Researcher: This site on a YcfA family protein mixes positive and negative side chains with small hydrophobic patches. A binder must match neighbouring opposite charges while covering the nonpolar surface between them.

The target sequence is: MPKLPVLTPRDVIRILEKRGFVLDRAKGSHHIYLHPDTKRRTVVPVHRRDLPQGTLLSILKQAGIDREELEELL

The starting antibody Fv is: VH: QVQLVQSGAEVKKPGASVKVSCKAFGYTSTKNSTHWVRQAPGQGLEWVGWIFPKFGTTNYAQKFQGRVTMTRDTSISTAYMELSRLRSDDTAVYYCAREGGPYRHSRYFAYWGQGTMVTVSS VL: DIQMTQSPSSVSASVGDRVTIACRASQSDDNYVNWYQQRPGKAPQLLIYATSNRQSGVPSRFSGSGSGTDFTLTINSLQPEDFATYYCQQKSYSTFTFGGGTKLEIK

The predicted pose of the binder on its target:
Amino acid sequence: MPKLPVLTPRDVIRILEKRGFVLDRAKGSHHIYLHPDTKRRTVVPVHRRDLPQGTLLSILKQAGIDREELEELL
Amino acid sequence: QVQLVQSGAEVKKPGASVKVSCKAFGYTSTKNSTHWVRQAPGQGLEWVGWIFPKFGTTNYAQKFQGRVTMTRDTSISTAYMELSRLRSDDTAVYYCAREGGPYRHSRYFAYWGQGTMVTVSS
Amino acid sequence: DIQMTQSPSSVSASVGDRVTIACRASQSDDNYVNWYQQRPGKAPQLLIYATSNRQSGVPSRFSGSGSGTDFTLTINSLQPEDFATYYCQQKSYSTFTFGGGTKLEIK
Repeated sequence: MPKLPVLTPRDVIRILEKRGFVLDRAKGSHHIYLHPDTKRRTVVPVHRRDLPQGTLLSILKQAGIDREELEELL
Repeated sequence: QVQLVQSGAEVKKPGASVKVSCKAFGYTSTKNSTHWVRQAPGQGLEWVGWIFPKFGTTNYAQKFQGRVTMTRDTSISTAYMELSRLRSDDTAVYYCAREGGPYRHSRYFAYWGQGTMVTVSS
Repeated sequence: DIQMTQSPSSVSASVGDRVTIACRASQSDDNYVNWYQQRPGKAPQLLIYATSNRQSGVPSRFSGSGSGTDFTLTINSLQPEDFATYYCQQKSYSTFTFGGGTKLEIK
């Protein structure tokens, strides 16, 4: 029931940057972000459309960003 | 509705360091990044870097990497920029700027401080 | 990193004129540009964000448009307070880049 916000890939990249992630490499439409200290990686599909909720959840889980932390990064 | 007030002008010798402060008044938030932008006399604007005050995350322009440090004290709504190993071409007005609220597709500098003149001369 | 090229570098115009300032990004990394006005001796102020959105308090005579690598700021019916320097700005990856500025002077 709790819904994640509707976000574009650019919104998610902004969130990742605020959390300390940097672009590691771009693989076509898939951009890989790495946190230099924690070594966590997450993959952002780069397109103009809003991310599906499942994709957003997967990105956040891989980045180690929970719901409370997401609210601070928006 | 946000006002940014910077510390006063500084005169420094080459090799020294300078630390400029930027205090936010009005609607303050640790969720808006603070940017630093400088302008040499008669020249254009040059981005130095940003700090996200909630987590202290920083990002610096490559030109300044290794010489600039950005910090903050969220208890007094203040951001700082320290530039070390100063040289004459660091003479500029240094502005702080607060990133606007969440906008889905752009990062922009909504509010600006008055600027701090830093003069580096022997 | 993206390079932002503004043109012209300066322009002379009269009160009431229409002026267009161009900004070109060296590559198409972001479809948005921001515009700032800097009056002599003052800090820059946000004018337009995300290509076409006027900041609160900005007169309707200012408009922005563009996409891809090419963006414009248009000022209709210049007023005396509009004589200033204008900068475009864009984000590319983790960096922020300003154009070189366009100085708008009274003819």

Modeller: Every structure and outcome here is computed, with no binding measured in an assay. Numbering is sequential along each chain. Binder residues are marked heavy or light, and unmarked residues are the target's.

Researcher: Heavy Lys31 touches Glu72 and hydrogen-bonds to the Glu71 backbone, heavy His105 rests on Thr8, and light Asp30 forms a salt bridge with Arg10. What about heavy Lys31→Asn, heavy His105→Tyr and light Asp30→Lys?

Modeller: A large predicted loss, so the start remains the running best. No reliable pose emerges. Lysine facing Arg10 could turn attraction into repulsion, but that edit is not isolated.

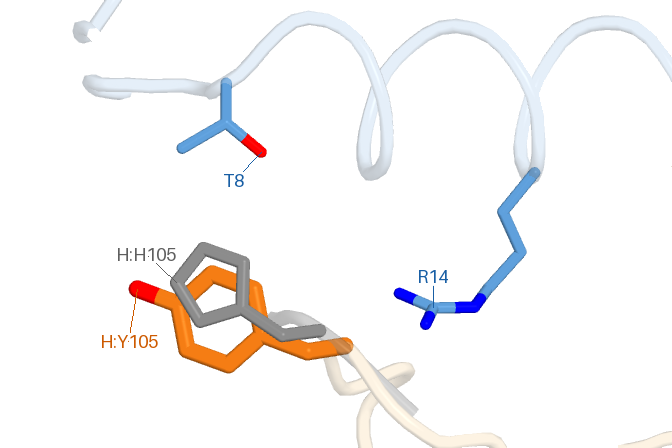
Heavy His105→Tyr overlaid on the earlier pose, with the old side chain gray, the new one orange, and target Thr8 and Arg14 blue. These views use one predicted model apiece and draw its polar contacts as dashes; the text follows the consensus of the predictions, so the two can differ.

Researcher: Heavy Arg104 pairs with Asp11 and Asp50, heavy Ser106 has no lasting contact, and light Asn31 grazes Arg10 and Arg48. How do heavy Arg104→Gly, heavy Ser106→Arg and light Asn31→Ser fare?

Modeller: The variant scores far below the start, and its placement is uncertain. Glycine may cost CDR-H3 both charge pairing and rigidity.

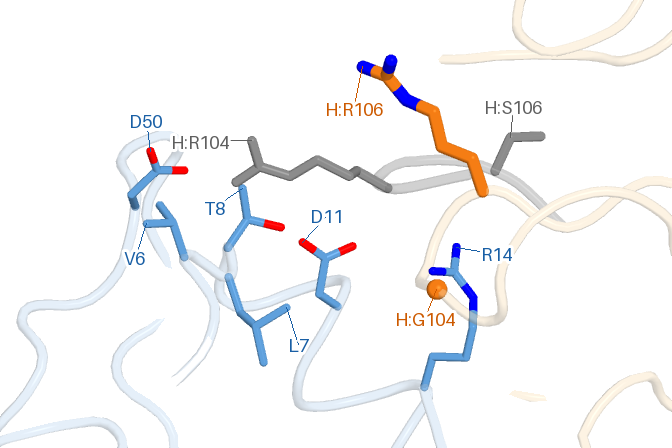
Heavy Arg104→Gly and Ser106→Arg overlaid on the earlier pose, with target Asp11, Arg14 and Asp50.

Researcher: And light Asn31→Ser alone, in CDR-L1 beside those target arginines?

Modeller: It scores about level and is not kept. Serine makes no steady contact, so this position looks peripheral, which points to the heavy edits for the previous loss.

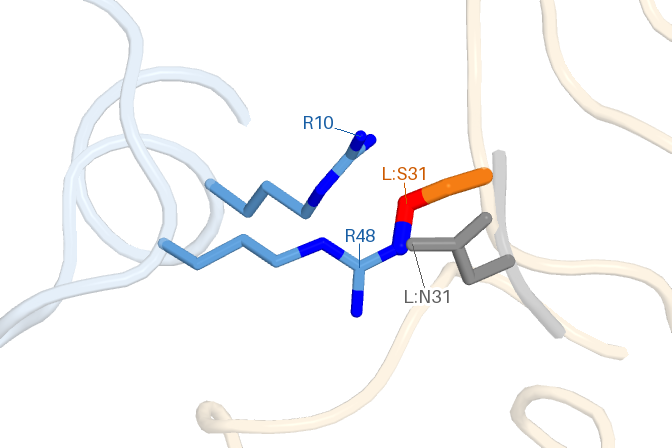
Light Asn31→Ser with target Arg10 and Arg48.

Researcher: In CDR-H3, heavy Pro102 lies against Leu74, and the heavy Tyr103 backbone hydrogen-bonds to Arg14. What follows from heavy Pro102→Val and Tyr103→Arg?

Modeller: A predicted gain, making this the running best. Valine only brushes Arg14, while arginine bonds to the Val6 backbone and lies along Leu7. The heavy Arg104 backbone now bonds to Asp11, and light Tyr32 meets Arg10. Anchoring the loop to exposed target backbone plausibly helps.

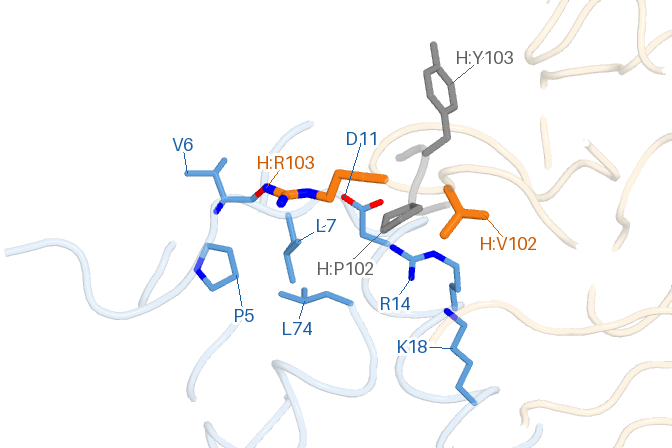
Heavy Pro102→Val and Tyr103→Arg with target Val6, Leu7, Arg14 and Leu74.

Researcher: Suppose heavy Arg103→Tyr reverses just the residue touching Val6 and Leu7?

Modeller: That scores below the running best, so arginine stays. Tyrosine returns to its backbone bond with Arg14, and heavy Arg104 loses its backbone bond to Asp11. Reaching Val6 and Leu7 seems to matter.

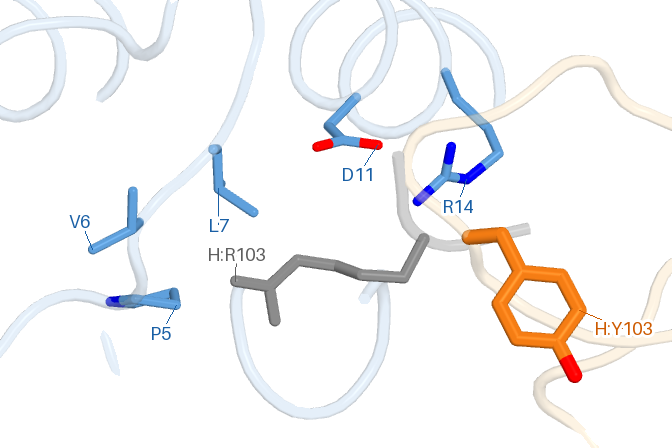
Heavy Arg103→Tyr with target Val6, Leu7, Asp11 and Arg14.

Researcher: In CDR-H2, heavy Lys54 pairs with Glu72, and heavy Thr57 hydrogen-bonds to the Lys18 backbone. What of heavy Lys54→His with Thr57→Glu?

Modeller: The predicted loss is large, leaving no dependable pose. Mostly neutral histidine would weaken the salt bridge, and glutamate cannot donate a hydrogen bond as threonine does. Either could be responsible.

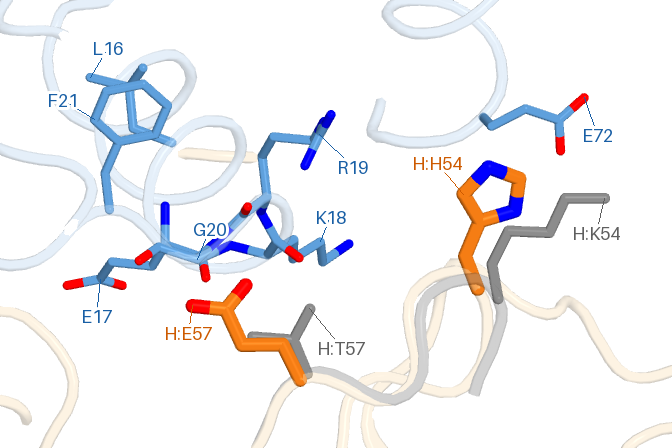
Heavy Lys54→His and Thr57→Glu overlaid on the earlier pose, with target Lys18, Gly20 and Glu72.

Researcher: Light Tyr32 leans on Arg10, and light Tyr93, in CDR-L3, on Leu23. How about light Tyr32→Phe and Tyr93→Phe?

Modeller: Together they score far below the running best, without a trustworthy placement. Only hydroxyls are removed, suggesting that at least one matters, though the earlier packing contacts don't explain why.

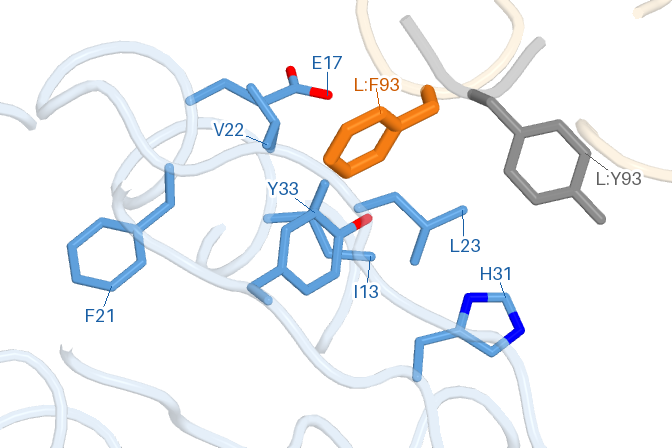
Light Tyr93→Phe overlaid on the earlier pose, with target Glu17, Leu23 and His31.

Researcher: Heavy Ser33, in CDR-H1, scarcely reaches Lys18. What does heavy Ser33→Phe do?

Modeller: It brings a predicted gain and is carried forward. The ring settles against Arg14, Glu17 and Lys18, probably covering the hydrocarbon stems of these charged helix residues. That apparently outweighs heavy Lys31 losing its hydrogen bonds to Lys18 and Glu71.

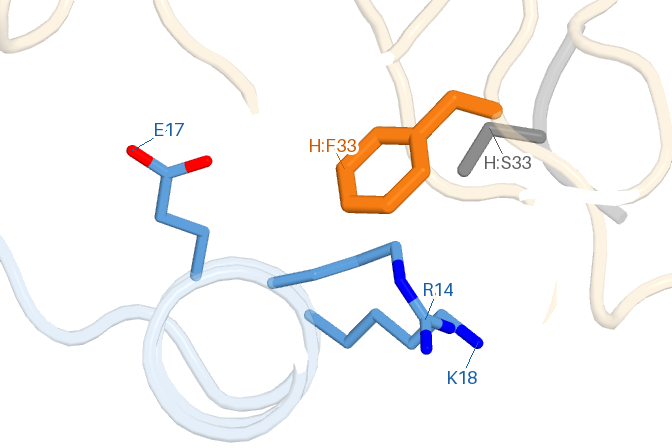
Heavy Ser33→Phe with target Arg14, Glu17 and Lys18.

Researcher: Heavy Trp50 covers Glu17, heavy Phe52 touches Lys18 and Leu73, and heavy Val102 grazes Arg14. What happens with heavy Trp50→Leu, Phe52→Asn and Val102→Trp?

Modeller: A large predicted loss. The binder sits differently, with leucine and asparagine making no lasting contact and tryptophan just reaching Glu72. Removing broad aromatic faces from CDR-H2 may undermine its fit to the helix, although the added CDR-H3 bulk could contribute.

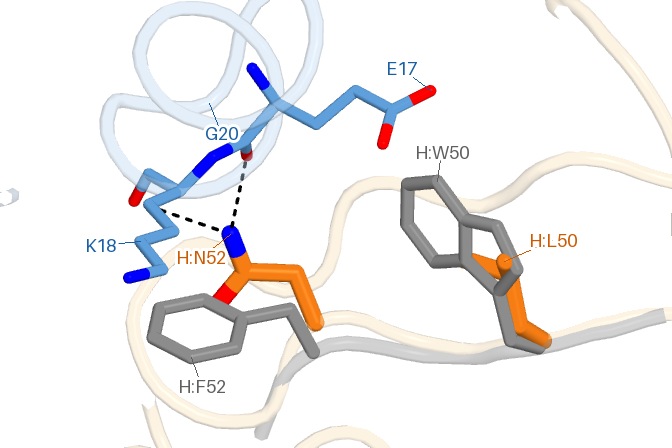
Heavy Trp50→Leu and Phe52→Asn with target Glu17, Lys18 and Gly20, the old binder overlaid on the new pose.

Researcher: Heavy Arg107 lies against Arg14 and, like light Lys91, pairs with Glu17. What about heavy Arg107→Tyr and light Lys91→Asp, plus heavy Val102→Ile beside Arg14?

Modeller: This scores far below the running best. In a shifted pose, tyrosine touches Arg10 and Arg14 and bonds to Asp11, aspartate pairs with Arg10, and isoleucine has no steady partner. These contacts probably cannot replace the positive charge around Glu17.

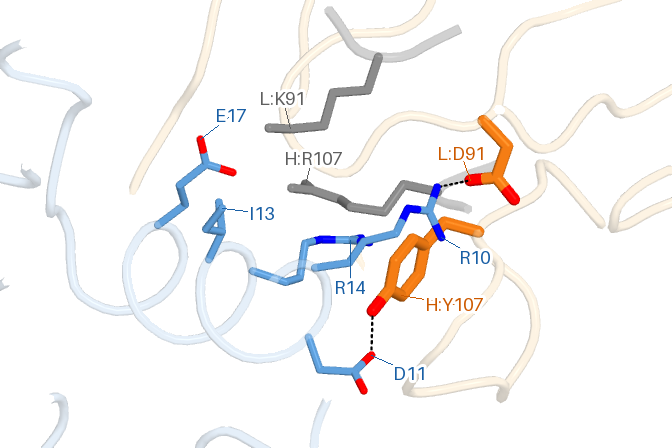
Heavy Arg107→Tyr and light Lys91→Asp with target Arg10, Asp11, Arg14 and Glu17.

Researcher: Heavy His105 now only skims Arg10. How does heavy His105→Ser fare?

Modeller: It gives a predicted loss and is set aside. Serine also skims Arg10, so local contacts explain little. Farther away, heavy Lys31, Phe52 and Phe55 lose their packing against Glu72, Leu73 and Arg19, respectively, perhaps reflecting a subtle rearrangement.

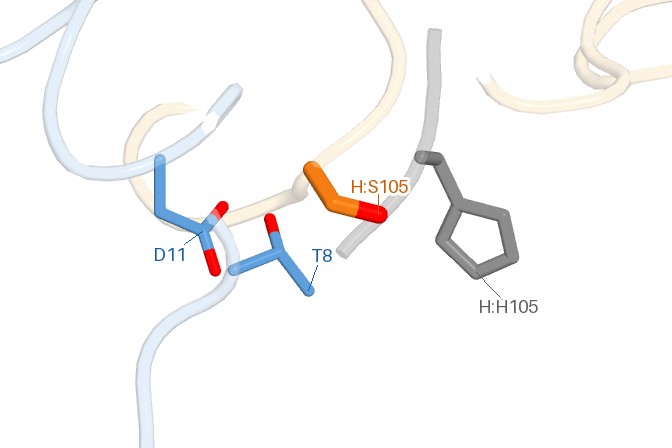
Heavy His105→Ser with target Thr8 and Asp11.

Researcher: Heavy Arg103 holds Val6 and Leu7, heavy His105 is beside Arg10, and heavy Ala110 has no steady contact. What if heavy Arg103→Tyr, His105→Ser and Ala110→Asp come together?

Modeller: The variant scores above the running best and replaces it. Tyrosine now bonds to the Val6 backbone and rests against Val6 and Leu7. Serine grazes Arg10 and Asp11, and aspartate stays off the target. Heavy Phe55 gains packing against Lys18, and heavy Arg107 against Arg10.

The tyrosine and serine edits each lost alone, so context evidently matters. Aspartate might reshape CDR-H3, but it is never isolated, and the earlier tyrosine variant also lacked heavy Phe33.

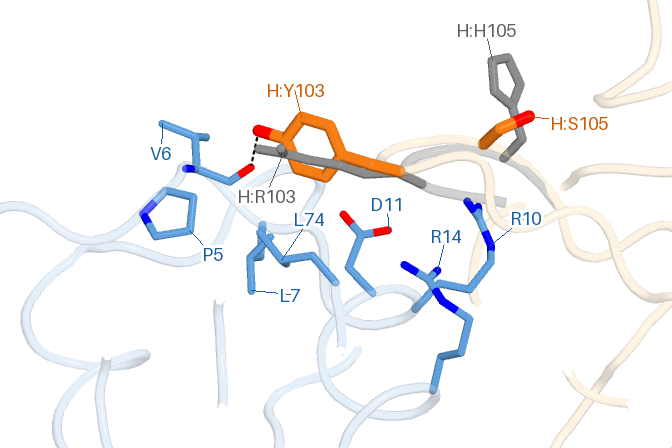
Heavy Arg103→Tyr and His105→Ser with target Val6, Leu7, Arg10 and Asp11.

Researcher: Heavy Phe52 touches Lys18, and light Tyr32 touches Arg10. Heavy Arg104, though near Arg49, pairs with Asp50 and bonds to Val6 and Asp11. What about heavy Phe52→Gln, heavy Arg104→Tyr and light Tyr32→Lys?

Modeller: They bring a large predicted loss. The pose moves, with glutamine bonding to the Lys18 backbone, tyrosine meeting Arg10 and Asp11, and lysine finding no steady partner. Losing the Asp50 salt bridge or placing positive charge near Arg10 could each hurt.

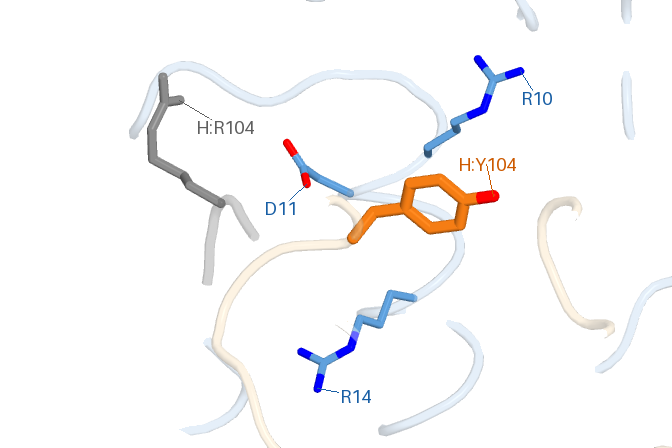
Heavy Arg104→Tyr with target Arg10, Asp11 and Arg14, the old binder overlaid on the new pose.

Researcher: Heavy Lys54 pairs with Glu72, heavy Thr57 meets Lys18 and Gly20, and heavy Tyr103 holds Val6 and Leu7. How do heavy Lys54→Tyr, Thr57→Asn and Tyr103→Trp compare?

Modeller: They score far below the running best. The binder shifts, and none of the new residues keeps steady contact. Disturbing polar anchors in both loops may be the cause, but their shares cannot be separated.

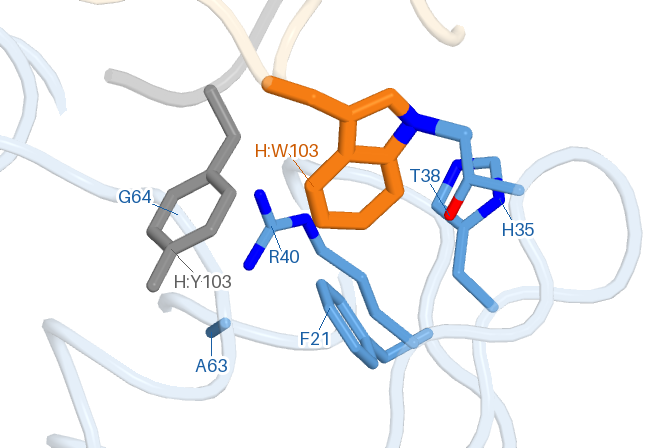
Heavy Tyr103→Trp with target Phe21, His35 and Arg40, the old binder overlaid on the new pose.

Researcher: Light Ser94, in CDR-L3, brushes Glu17 and Leu23. And light Ser94→Asp?

Modeller: The prediction is essentially unchanged, and the edit is not kept. Aspartate rests against Leu23, which presumably offers its charge little.

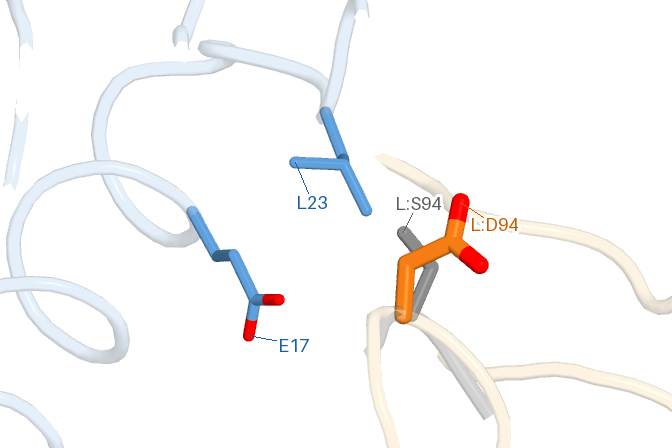
Light Ser94→Asp with target Glu17 and Leu23.

Researcher: Which design is best overall?

Modeller: The one carrying heavy Ser33→Phe, Pro102→Val, His105→Ser and Ala110→Asp, with heavy Tyr103 restored. It scores far above the start, and its interface is confidently predicted.

Its sequence is: VH: QVQLVQSGAEVKKPGASVKVSCKAFGYTSTKNFTHWVRQAPGQGLEWVGWIFPKFGTTNYAQKFQGRVTMTRDTSISTAYMELSRLRSDDTAVYYCAREGGVYRSSRYFDYWGQGTMVTVSS VL: DIQMTQSPSSVSASVGDRVTIACRASQSDDNYVNWYQQRPGKAPQLLIYATSNRQSGVPSRFSGSGSGTDFTLTINSLQPEDFATYYCQQKSYSTFTFGGGTKLEIK

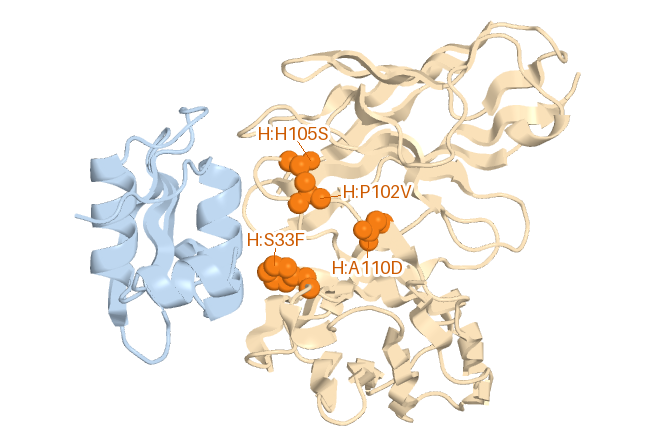
The final complex, with the target pale blue, the binder pale orange, and side chains differing from the start as orange spheres.

Researcher: What does this target want from a binder?

Modeller: The predictions favor aromatic cover over the helix bearing Arg14, Glu17 and Lys18, supplied by heavy Phe33, Trp50, Phe52 and Phe55, with light Tyr32 and Tyr93 against Arg10 and Leu23. They favor matched charges: heavy Arg107 and light Lys91 at Glu17, heavy Arg104 at Asp50, heavy Lys54 at Glu72, and light Asp30 at Arg10. They also favor hydrogen bonds to target backbone, from heavy Thr57 to Lys18 and from heavy position 103 to Val6, using arginine or tyrosine depending on the surrounding sequence.

They disfavor reversing or removing those charges, shrinking the CDR-H2 aromatics, and stripping the hydroxyls from both light tyrosines. Those warnings come from combined edits, so they apply more firmly to each group than to any single position.